# Fitting a nanobody to a turn between two helices

How do you grip a surface whose centre offers little more than bare backbone and small greasy side chains? That is the problem at this site on a helix-turn-helix domain-containing protein from the Vibrio harveyi group. A glycine and two valines link helices bearing charged residues, so a binder has to cover nonpolar surface while satisfying the polar groups it buries.

The binding verdicts here come from assessing predicted interfaces, so both structures and outcomes are computed, not measured.

Target sequence: MGVDTAIRMGMAKEKLSSSDMAGRCGVVRSTVSRWVNGKTTPSQEQQKEMAEIFRVKYNSFGGVSIRKSKPTYLD

Starting nanobody: QVQLQESGGGLVQAGGSLRLSCAASRSLFSGSVMNWYRQPPGMQRELVATITSRGKTYYADSVKGRFTISRDRARNTVYLQMNSLKPEDTGVYYCNAATDDPPTDGEIRYWGQGTQVTVSS

Here is the predicted structure of the unmutated complex.
């Protein structure tokens, strides 16, 4: 799953508009638009912040894939 | 092209209050998002409060109900009123402005130099 899809799904789950997301991340609304359309990718720190907003672990967010038998714990 | 200057930090006892100010060298409120971040000792910088160009506010859960972000458009200044301060509020507080003006392919961010807040128990 790409980061842009993970952001769209998290926003839908939490019922956050692009304006809400922009405010919570401290960015302008156009930055969120670029993220959700796959035009730019949020930084690793921004992805960690969004994981908290969406109430998911960072290692399950976006394109990060962690093997169950030997995970790298990032939370 | 834009300079942000924080002030109002200092040493305060737990339960006390401080008001931080962030003066901008020019008007940033149209199309800009103004933020306060803080960096606790030995930790990563974290977003504390946001005020959008239309005046809507957002807060980190750890400060909701205790901190209030506001602005004075005439003075190009953003404030952070911090009440009921706790030792865990200790850190360097940074003002930040995010804008798409002038237009670019991405947002432009401006940072202040920071002001120290120390809350003693």
């Amino acid at each position: 799953m790409g980061v842009d899809t993970a952001i769209r799904m998290g926003m839908a789950k939490e019922k956050l508009s692009s304006s809400d997301m922009a405010g919570r991340c401290g960015v302008v609304r156009s930055t969120v638009s670029r993220w959700v359309n796959g035009k730019t990718t949020p930084s690793q720190e921004q992805q960690k912040e969004m994981a908290e907003i969406f109430r998911v672990k960072y290692n399950s967010f976006g394109g990060v894939s962690i093997r169950k038998s030997k995970p790298t714990y990032l939370d | 092209q834009v300079q942000l200057q924080e002030s109002g930090g200092g040493l305060v006892q737990a339960g006390g209050s401080l008001r931080l100010s962030c003066a901008a060298s020019r008007s940033l409120f149209s199309g800009s998002v103004m933020n306060w971040y803080r960096q606790p000792p030995g930790m990563q910088r974290e977003l504390v409060a946001t005020i959008t160009s239309r005046g809507k506010t957002y807060y980190a859960d750890s400060v909701k109900g205790r901190f209030t972000i506001s602005r004075d458009r005439a003075r190009n200044t953003v404030y952070l009123q911090m009440n009921s301060l706790k030792p865990e509020d200790t850190g360097v507080y940074y003002c930040n402005a995010a804008t798409d003006d002038p237009p670019t392919d991405g947002e432009i961010r401006y940072w202040g130099q920071g002001t120290q807040v120390t809350v003693s128990s």

Numbering is sequential along each chain, with no antibody scheme. Residues belong to the binder unless marked as the target's, and each mutant is built on and compared with the best design so far.

## 1. Y58→S/N96→L/D105→Y/R109→Q

Y58 in CDR2 rests against target G23 and R24. In CDR3, the D105 backbone hydrogen-bonds to target R34, R109 bonds to the backbone of target G26, and N96 has no lasting contact.

Relative to the starting design, predicted binding deteriorates sharply. No reliable binding arrangement emerges, and the damage cannot be assigned to any one mutation.

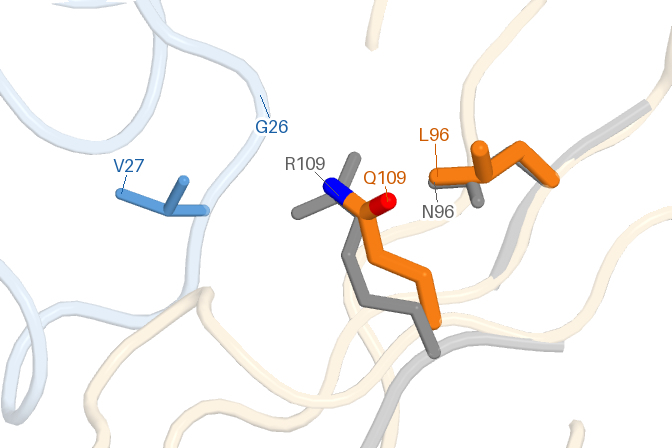
R109→Q and N96→L overlaid on the earlier pose, with old side chains gray, new ones orange, and target G26 and V27 blue. The close-ups each come from a single predicted structure, whose polar contacts are dashed; the description keeps to bonds found in a majority of the models.

## 2. G31→R/Y58→H/D100→I/E107→H

G31 grazes target V28, Y58 covers target G23 and R24, and D100 bonds to target S30 and pairs with target R34. E107 lies across target V27, V28 and T31, hydrogen-bonding to that threonine and the target V28 backbone.

When you put these mutations into the binder, predicted affinity falls steeply, and the placement becomes uncertain. Losing the hydrogen-bonding carboxylates is a plausible cause, though it is not isolated.

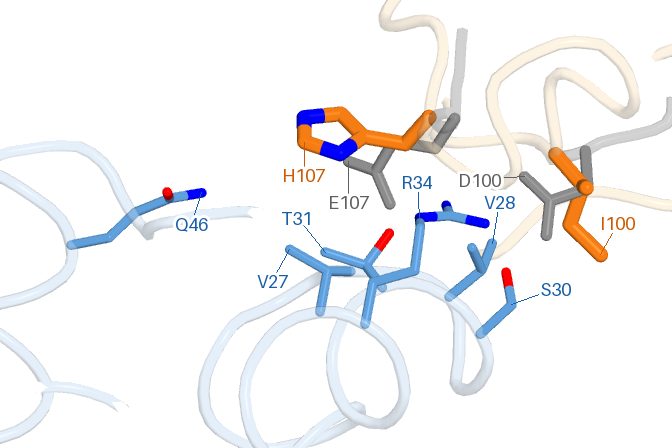
E107→H and D100→I on the earlier pose, near target V28, S30, T31 and R34.

## 3. T99→V/P102→Y/P103→D/E107→D

T99 only brushes target V28 and neither proline has a steady partner, whereas E107 engages target V27, V28 and T31.

The computed outcome is a less stable complex. V99 still brushes the same valine, and Y102 and D103 find no partner. D107 keeps target T31 but loses the valines, suggesting that aspartate is too short. Elsewhere, the G106 backbone bonds to target R34, and R54 approaches the like-charged target R29.

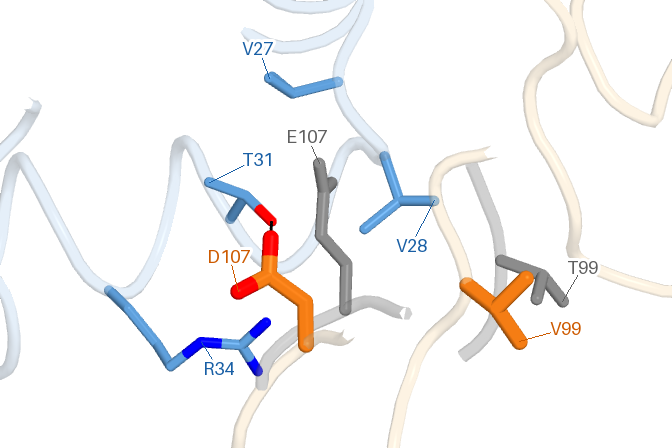
E107→D and T99→V with target V27, V28, T31 and R34.

## 4. D100→Y/G106→R

D100 hydrogen-bonds to target S30 and forms a salt bridge with target R34, which G106 hardly reaches.

According to the prediction, this pair makes the binder better at holding the target, and both mutations carry forward. Y100 merely skims target V28, S30 and R34, while R106 puts positive charge near that arginine. D105 gains a salt bridge to target R34, which may compensate, but the mutated residues' own contacts do not explain the gain.

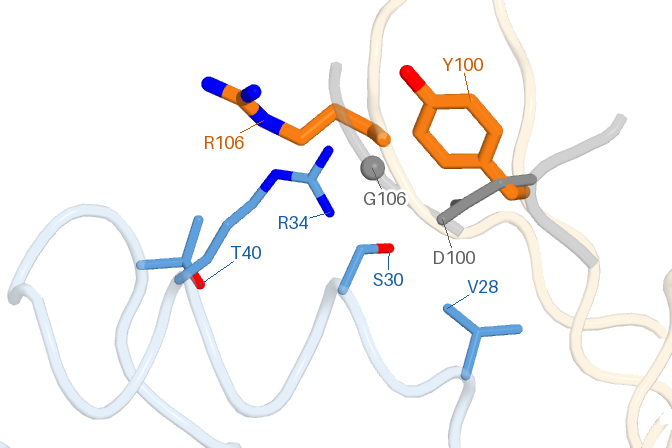
D100→Y and G106→R with target V28, S30, R34 and T40.

## 5. Y100→D/E107→D

Y100 lightly touches target V28, S30 and R34. E107 lies against the target valines and bonds to target T31 and the target V28 backbone.

The binder is now predicted to bind far less readily, with no dependable pose. Since D100 is compatible with the starting interface, shortening E107 is the likelier culprit.

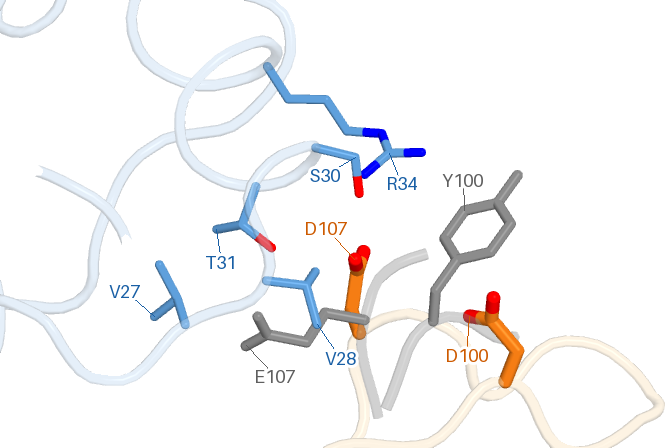
E107→D and Y100→D superimposed on the earlier pose, beside target V27, V28, S30, T31 and R34.

## 6. T50→A/Y58→M

T50 sits against target G23 and bonds to its backbone, while Y58 spans target D20, G23 and R24.

Under these mutations, computed affinity moves far downward, and the binder cannot be placed with confidence. Glycine leaves a helix surface open for close packing, so trimming T50 while removing the flat ring may leave target G23 poorly covered.

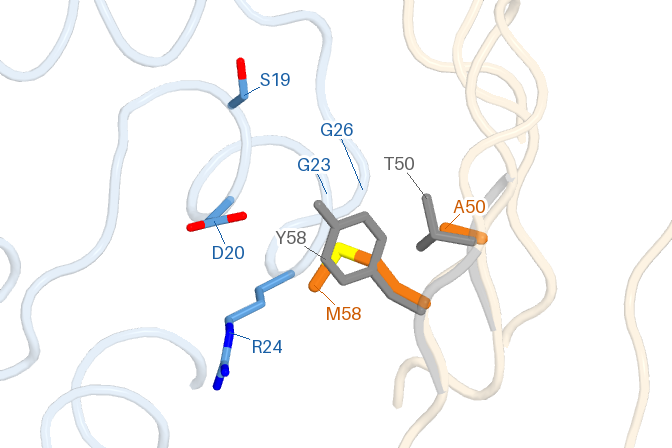
Y58→M and T50→A on the earlier pose, near target D20, G23, R24 and G26.

## 7. D105→G

D105 holds target R34 through a backbone hydrogen bond and a salt bridge.

Against the best design so far, predicted binding deteriorates badly, with no trustworthy pose. Glycine removes a negative charge next to R106 and also frees the backbone, so either charge balance or a floppier CDR3 could be responsible.

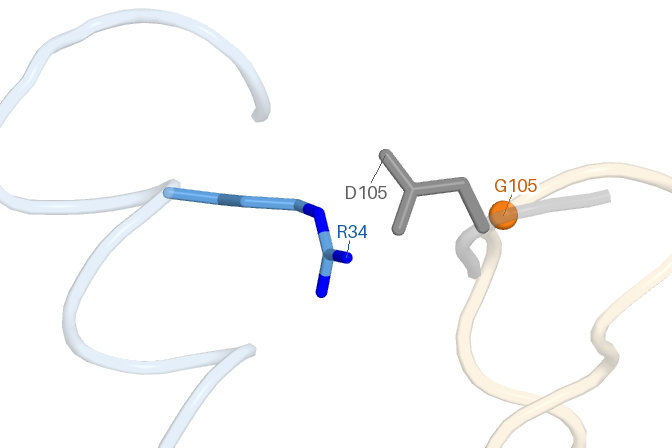
D105→G overlaid on the earlier pose, with target R34.

## 8. R54→D

R54, in CDR2, makes no persistent contact with the target.

When you put aspartate here, predicted affinity rises, and the mutation is kept. D54 has no steady partner either, so direct contacts do not account for this. One possibility is longer-range electrostatics, since an acid should suit the neighbourhood of target R29 better than another arginine.

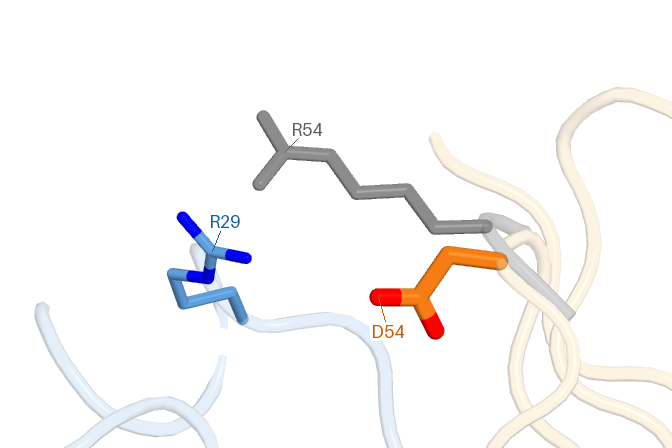
R54→D with target R29.

## 9. N35→L

N35, in CDR1, touches target G26 and hydrogen-bonds to its backbone.

This mutation strongly destabilizes the modelled complex. L35 still touches the glycine but cannot supply the bond. V33 also loses its packing against target G26 and V27, and R45 loses a salt bridge to target E45. Leucine is similar in size to asparagine, so the likely trouble is covering a polar backbone group without satisfying it.

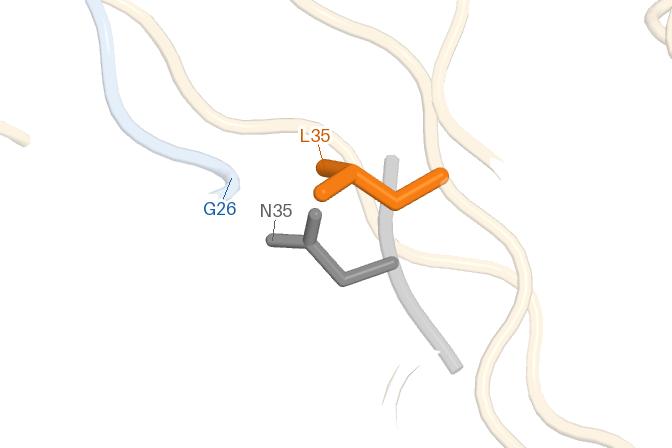
N35→L with target G26.

## 10. D105→E

D105 forms a salt bridge with target R34, and glutamate extends the acid by one methylene.

According to the prediction, the binder is about as good at holding the target as before, so D105 stays. E105 only grazes the arginine, which suggests that negative charge or loop shape matters more here than that exact salt bridge.

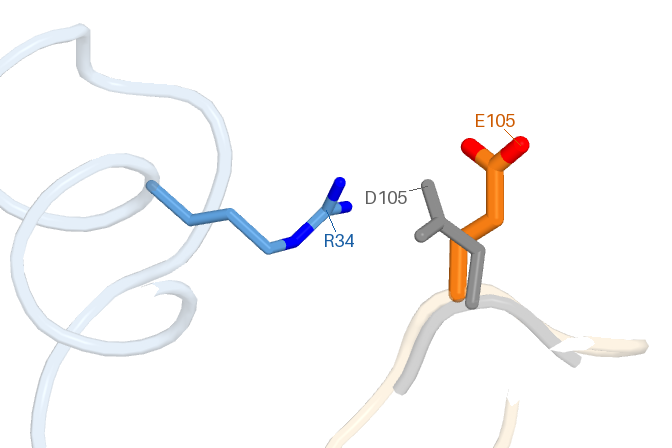
D105→E with target R34.

## 11. V33→D/N35→L/Y58→N/D105→T

V33 covers target G26, V27 and V28, and N35 bonds to that glycine. Y58 lies on target D20, G23 and R24, while D105 pairs with target R34.

This mutant is expected to bind much less readily, and its pose is unresolved. N35→L is already costly alone, and placing a charge against the target valines probably adds to the problem.

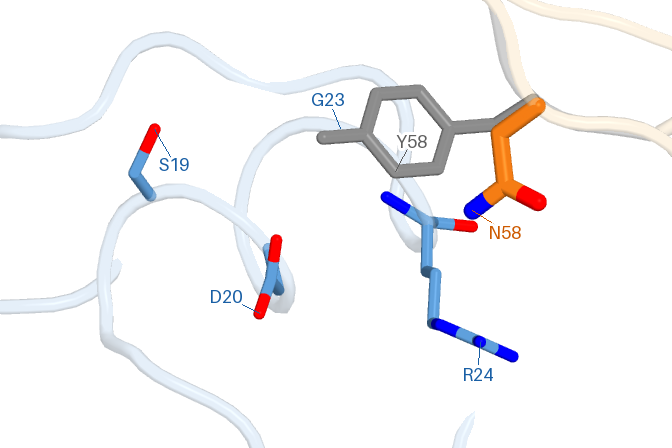
Y58→N on the earlier pose, beside target S19, D20, G23 and R24.

## 12. N35→R/Y58→F/Y100→F/E107→Y

N35 and E107 bond to the target backbone at G26 and V28, respectively. Y58 covers target D20, G23 and R24, and Y100 brushes target V28 and S30.

Under this set, predicted affinity drops a long way, leaving no credible pose. Bulky replacements for the backbone-binding residues seem a likelier cause than the lost tyrosine hydroxyls.

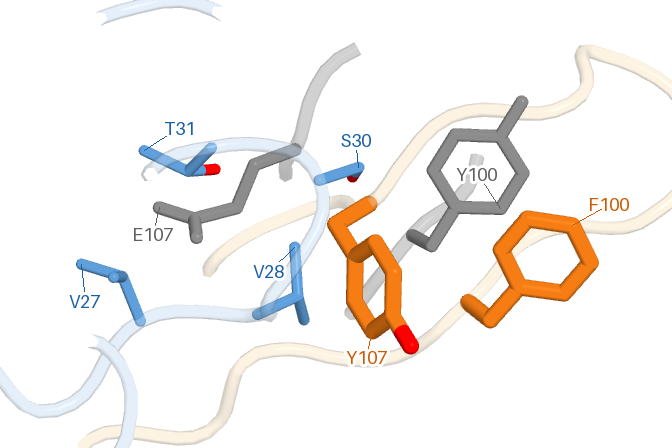
E107→Y and Y100→F superimposed on the earlier pose, with target V27, V28, S30 and T31.

## 13. Y58→F/E107→D

Y58 rests on target D20, G23 and R24, while E107 reaches target V27, V28 and T31.

The outcome is a greatly destabilized complex in the prediction. F58 preserves the ring's contacts. D107 holds target T31 and pairs with target R34, which Y100 now also lies against, but it gives up the valines and the backbone bond. The R45 bridge to target E45 disappears too. A new salt bridge apparently cannot replace glutamate's reach, although Y58→F may share the blame.

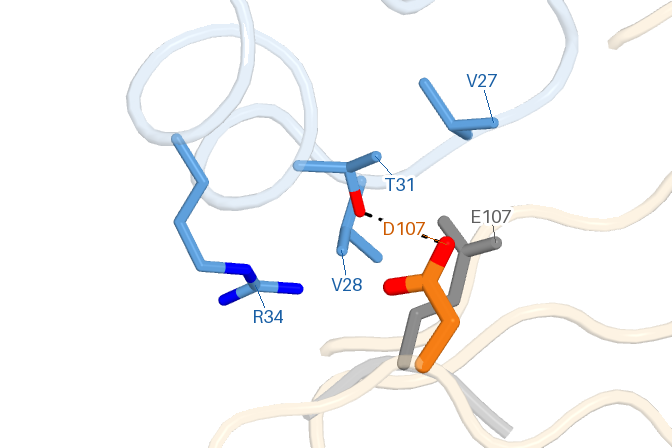
E107→D with target V27, V28, T31 and R34.

## 14. E107→G

E107 lays its methylenes against target V27 and V28 and bonds to target T31 and the target V28 backbone.

When you put glycine here, computed affinity falls. The binder adopts a different pose, with G107 bonding backbone to backbone with target V27. This suggests that the glutamate side chain helps set the docking orientation.

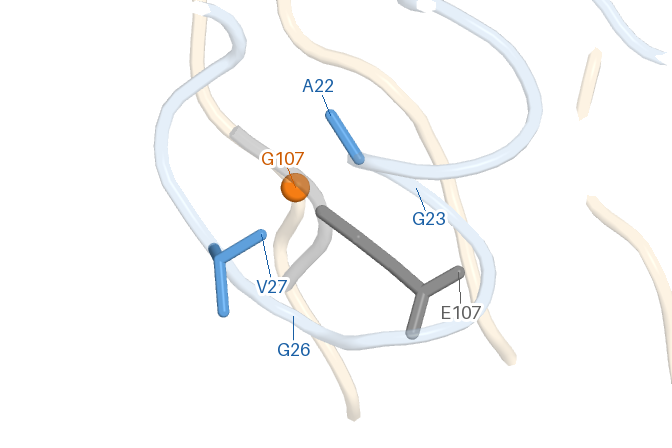
E107→G with the old binder laid onto the new pose, near target A22, G23, G26 and V27.

## 15. S32→A/T50→V/Y100→D/T104→R

S32 and T104 have no stable contacts. T50 touches target G23 and bonds to its backbone, and Y100 skims target V28 and S30.

Together these mutations stabilize the modelled complex, and all carry forward. V50 trades the hydrogen bond for packing across target G23 and G26. The restored D100 contacts target V28, bonds to target S30 and pairs with target R34. A32 and R104 remain without partners, D105 gains a bridge to target K39, and Y58 loses target D20. Better glycine coverage and charge pairing are plausible reasons, but no single mutation can take the credit.

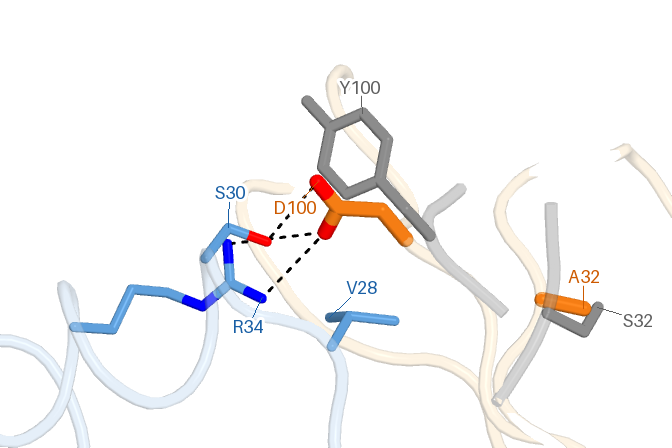
Y100→D and S32→A with target V28, S30 and R34.

## 16. N35→D/Y58→K/D105→E/R109→T

N35 and R109 both bond to the backbone of target G26. Y58 covers target G23 and R24, and D105 bridges target R34 and K39.

Compared with the best design so far, predicted binding deteriorates severely, and no pose is convincing. Aspartate lacks asparagine's hydrogen-bond donor, threonine lacks arginine's reach, and lysine may repel target R24, so several causes are possible.

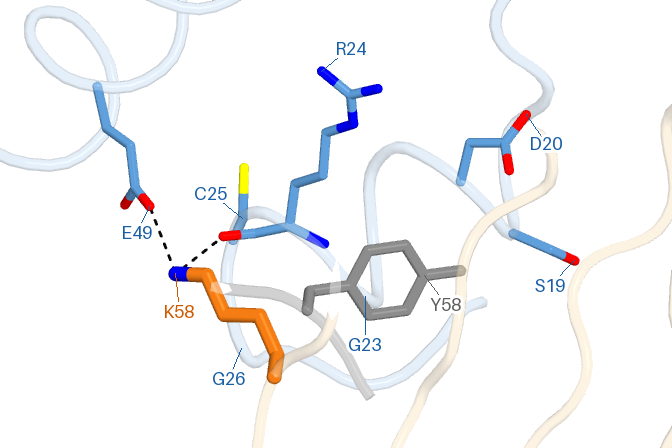
Y58→K with nearby target residues including D20, G23, R24 and E49.

## 17. N35→Q/E107→Y

N35 bonds to target G26, while E107 engages target V27, V28 and T31.

The binder is now predicted to bind far less readily, and its pose shifts. Q35 bonds to the backbone of target G23 instead, and Y107 lies on target V27 and T31 while bonding to target Q46. New contacts appear, including D54 with target S19, but V33 leaves target G26 and V28, and Q44 loses target K48. The larger side chains seem to push the binder out of register with the turn.

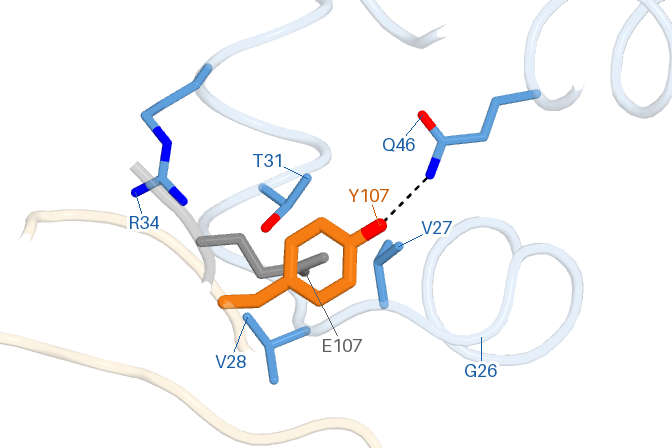
E107→Y with target G26, V27, V28, T31, R34 and Q46.

## 18. Y58→N/A98→M

Y58 lies against target G23 and R24, and A98 in CDR3 just reaches target G26 and V28.

Under this pair, modelled affinity moves sharply downward. N58 retains only glancing contact. M98 presses against target V27 and V28, while E107 loses both valines and its backbone bond, suggesting that methionine takes the space glutamate needs.

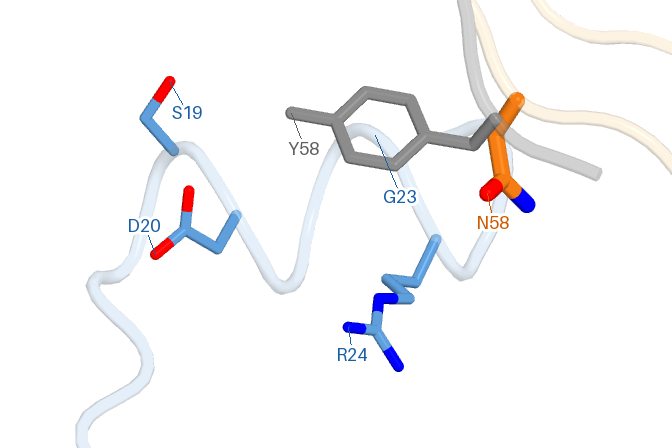
Y58→N with target S19, D20, G23 and R24.

## 19. A98→I

Here A98, with its light touch on target G26 and V28, changes alone.

According to the prediction, isoleucine makes the binder much worse at holding the target. I98 contacts target V28, and E107 again loses its valine packing and backbone bond. Alanine's value probably lies in leaving room for that glutamate.

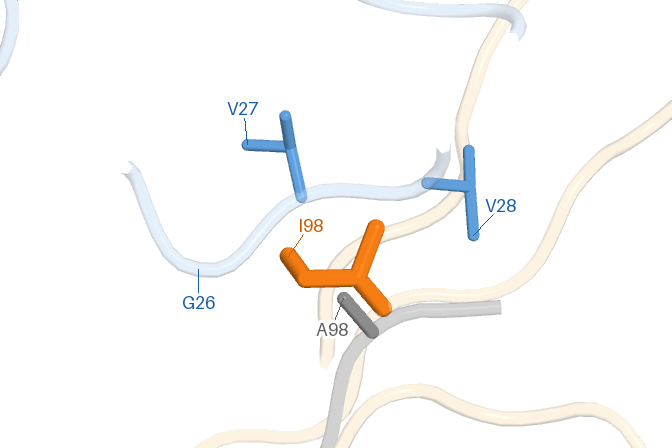
A98→I with target G26, V27 and V28.

## What this target wants from a binder

The best design overall is mutant 15, predicted to bind far better than the start and modelled with a confident interface. It carries S32→A/T50→V/R54→D/T104→R/G106→R, with position 100 back at its original aspartate.

Final sequence: QVQLQESGGGLVQAGGSLRLSCAASRSLFSGAVMNWYRQPPGMQRELVAVITSDGKTYYADSVKGRFTISRDRARNTVYLQMNSLKPEDTGVYYCNAATDDPPRDREIRYWGQGTQVTVSS

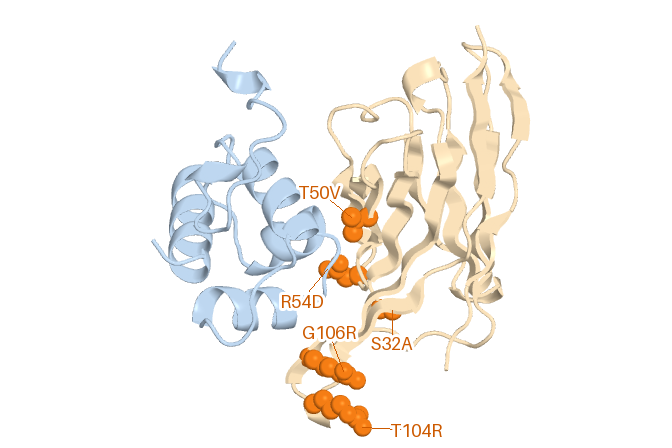
The final complex, with the target pale blue, the binder pale orange, and side chains that differ from the start as orange spheres.

The predictions favor a binder that satisfies the backbone of the turn. N35 and R109 hydrogen-bond to target G26, and E107 has the length to cover the target valines while bonding to target V28 and T31. The clearest evidence supports asparagine at 35, glutamate at 107 and a small residue at 98, each probed alone.

Around that core, the favored design packs closely, with V33 over the turn, L47 on target C25, V50 on the target glycines and the Y58 ring on target G23 and R24, though none of these is tested singly. Its rim complements the target's charges: D100 and D105 face target R34, D105 also reaches target K39, K56 pairs with target D20, R45 pairs with target E45, and Q44 bonds to target K48. Aspartate is preferred to arginine at 54, either acid serves at 105, and position 100 can accommodate tyrosine.

The predictions argue against shortening or replacing E107, putting leucine at 35, putting glycine at 105, or adding bulk at 98. At this site, extra hydrophobic contact is not expected to repay a lost hydrogen bond to the backbone of the turn.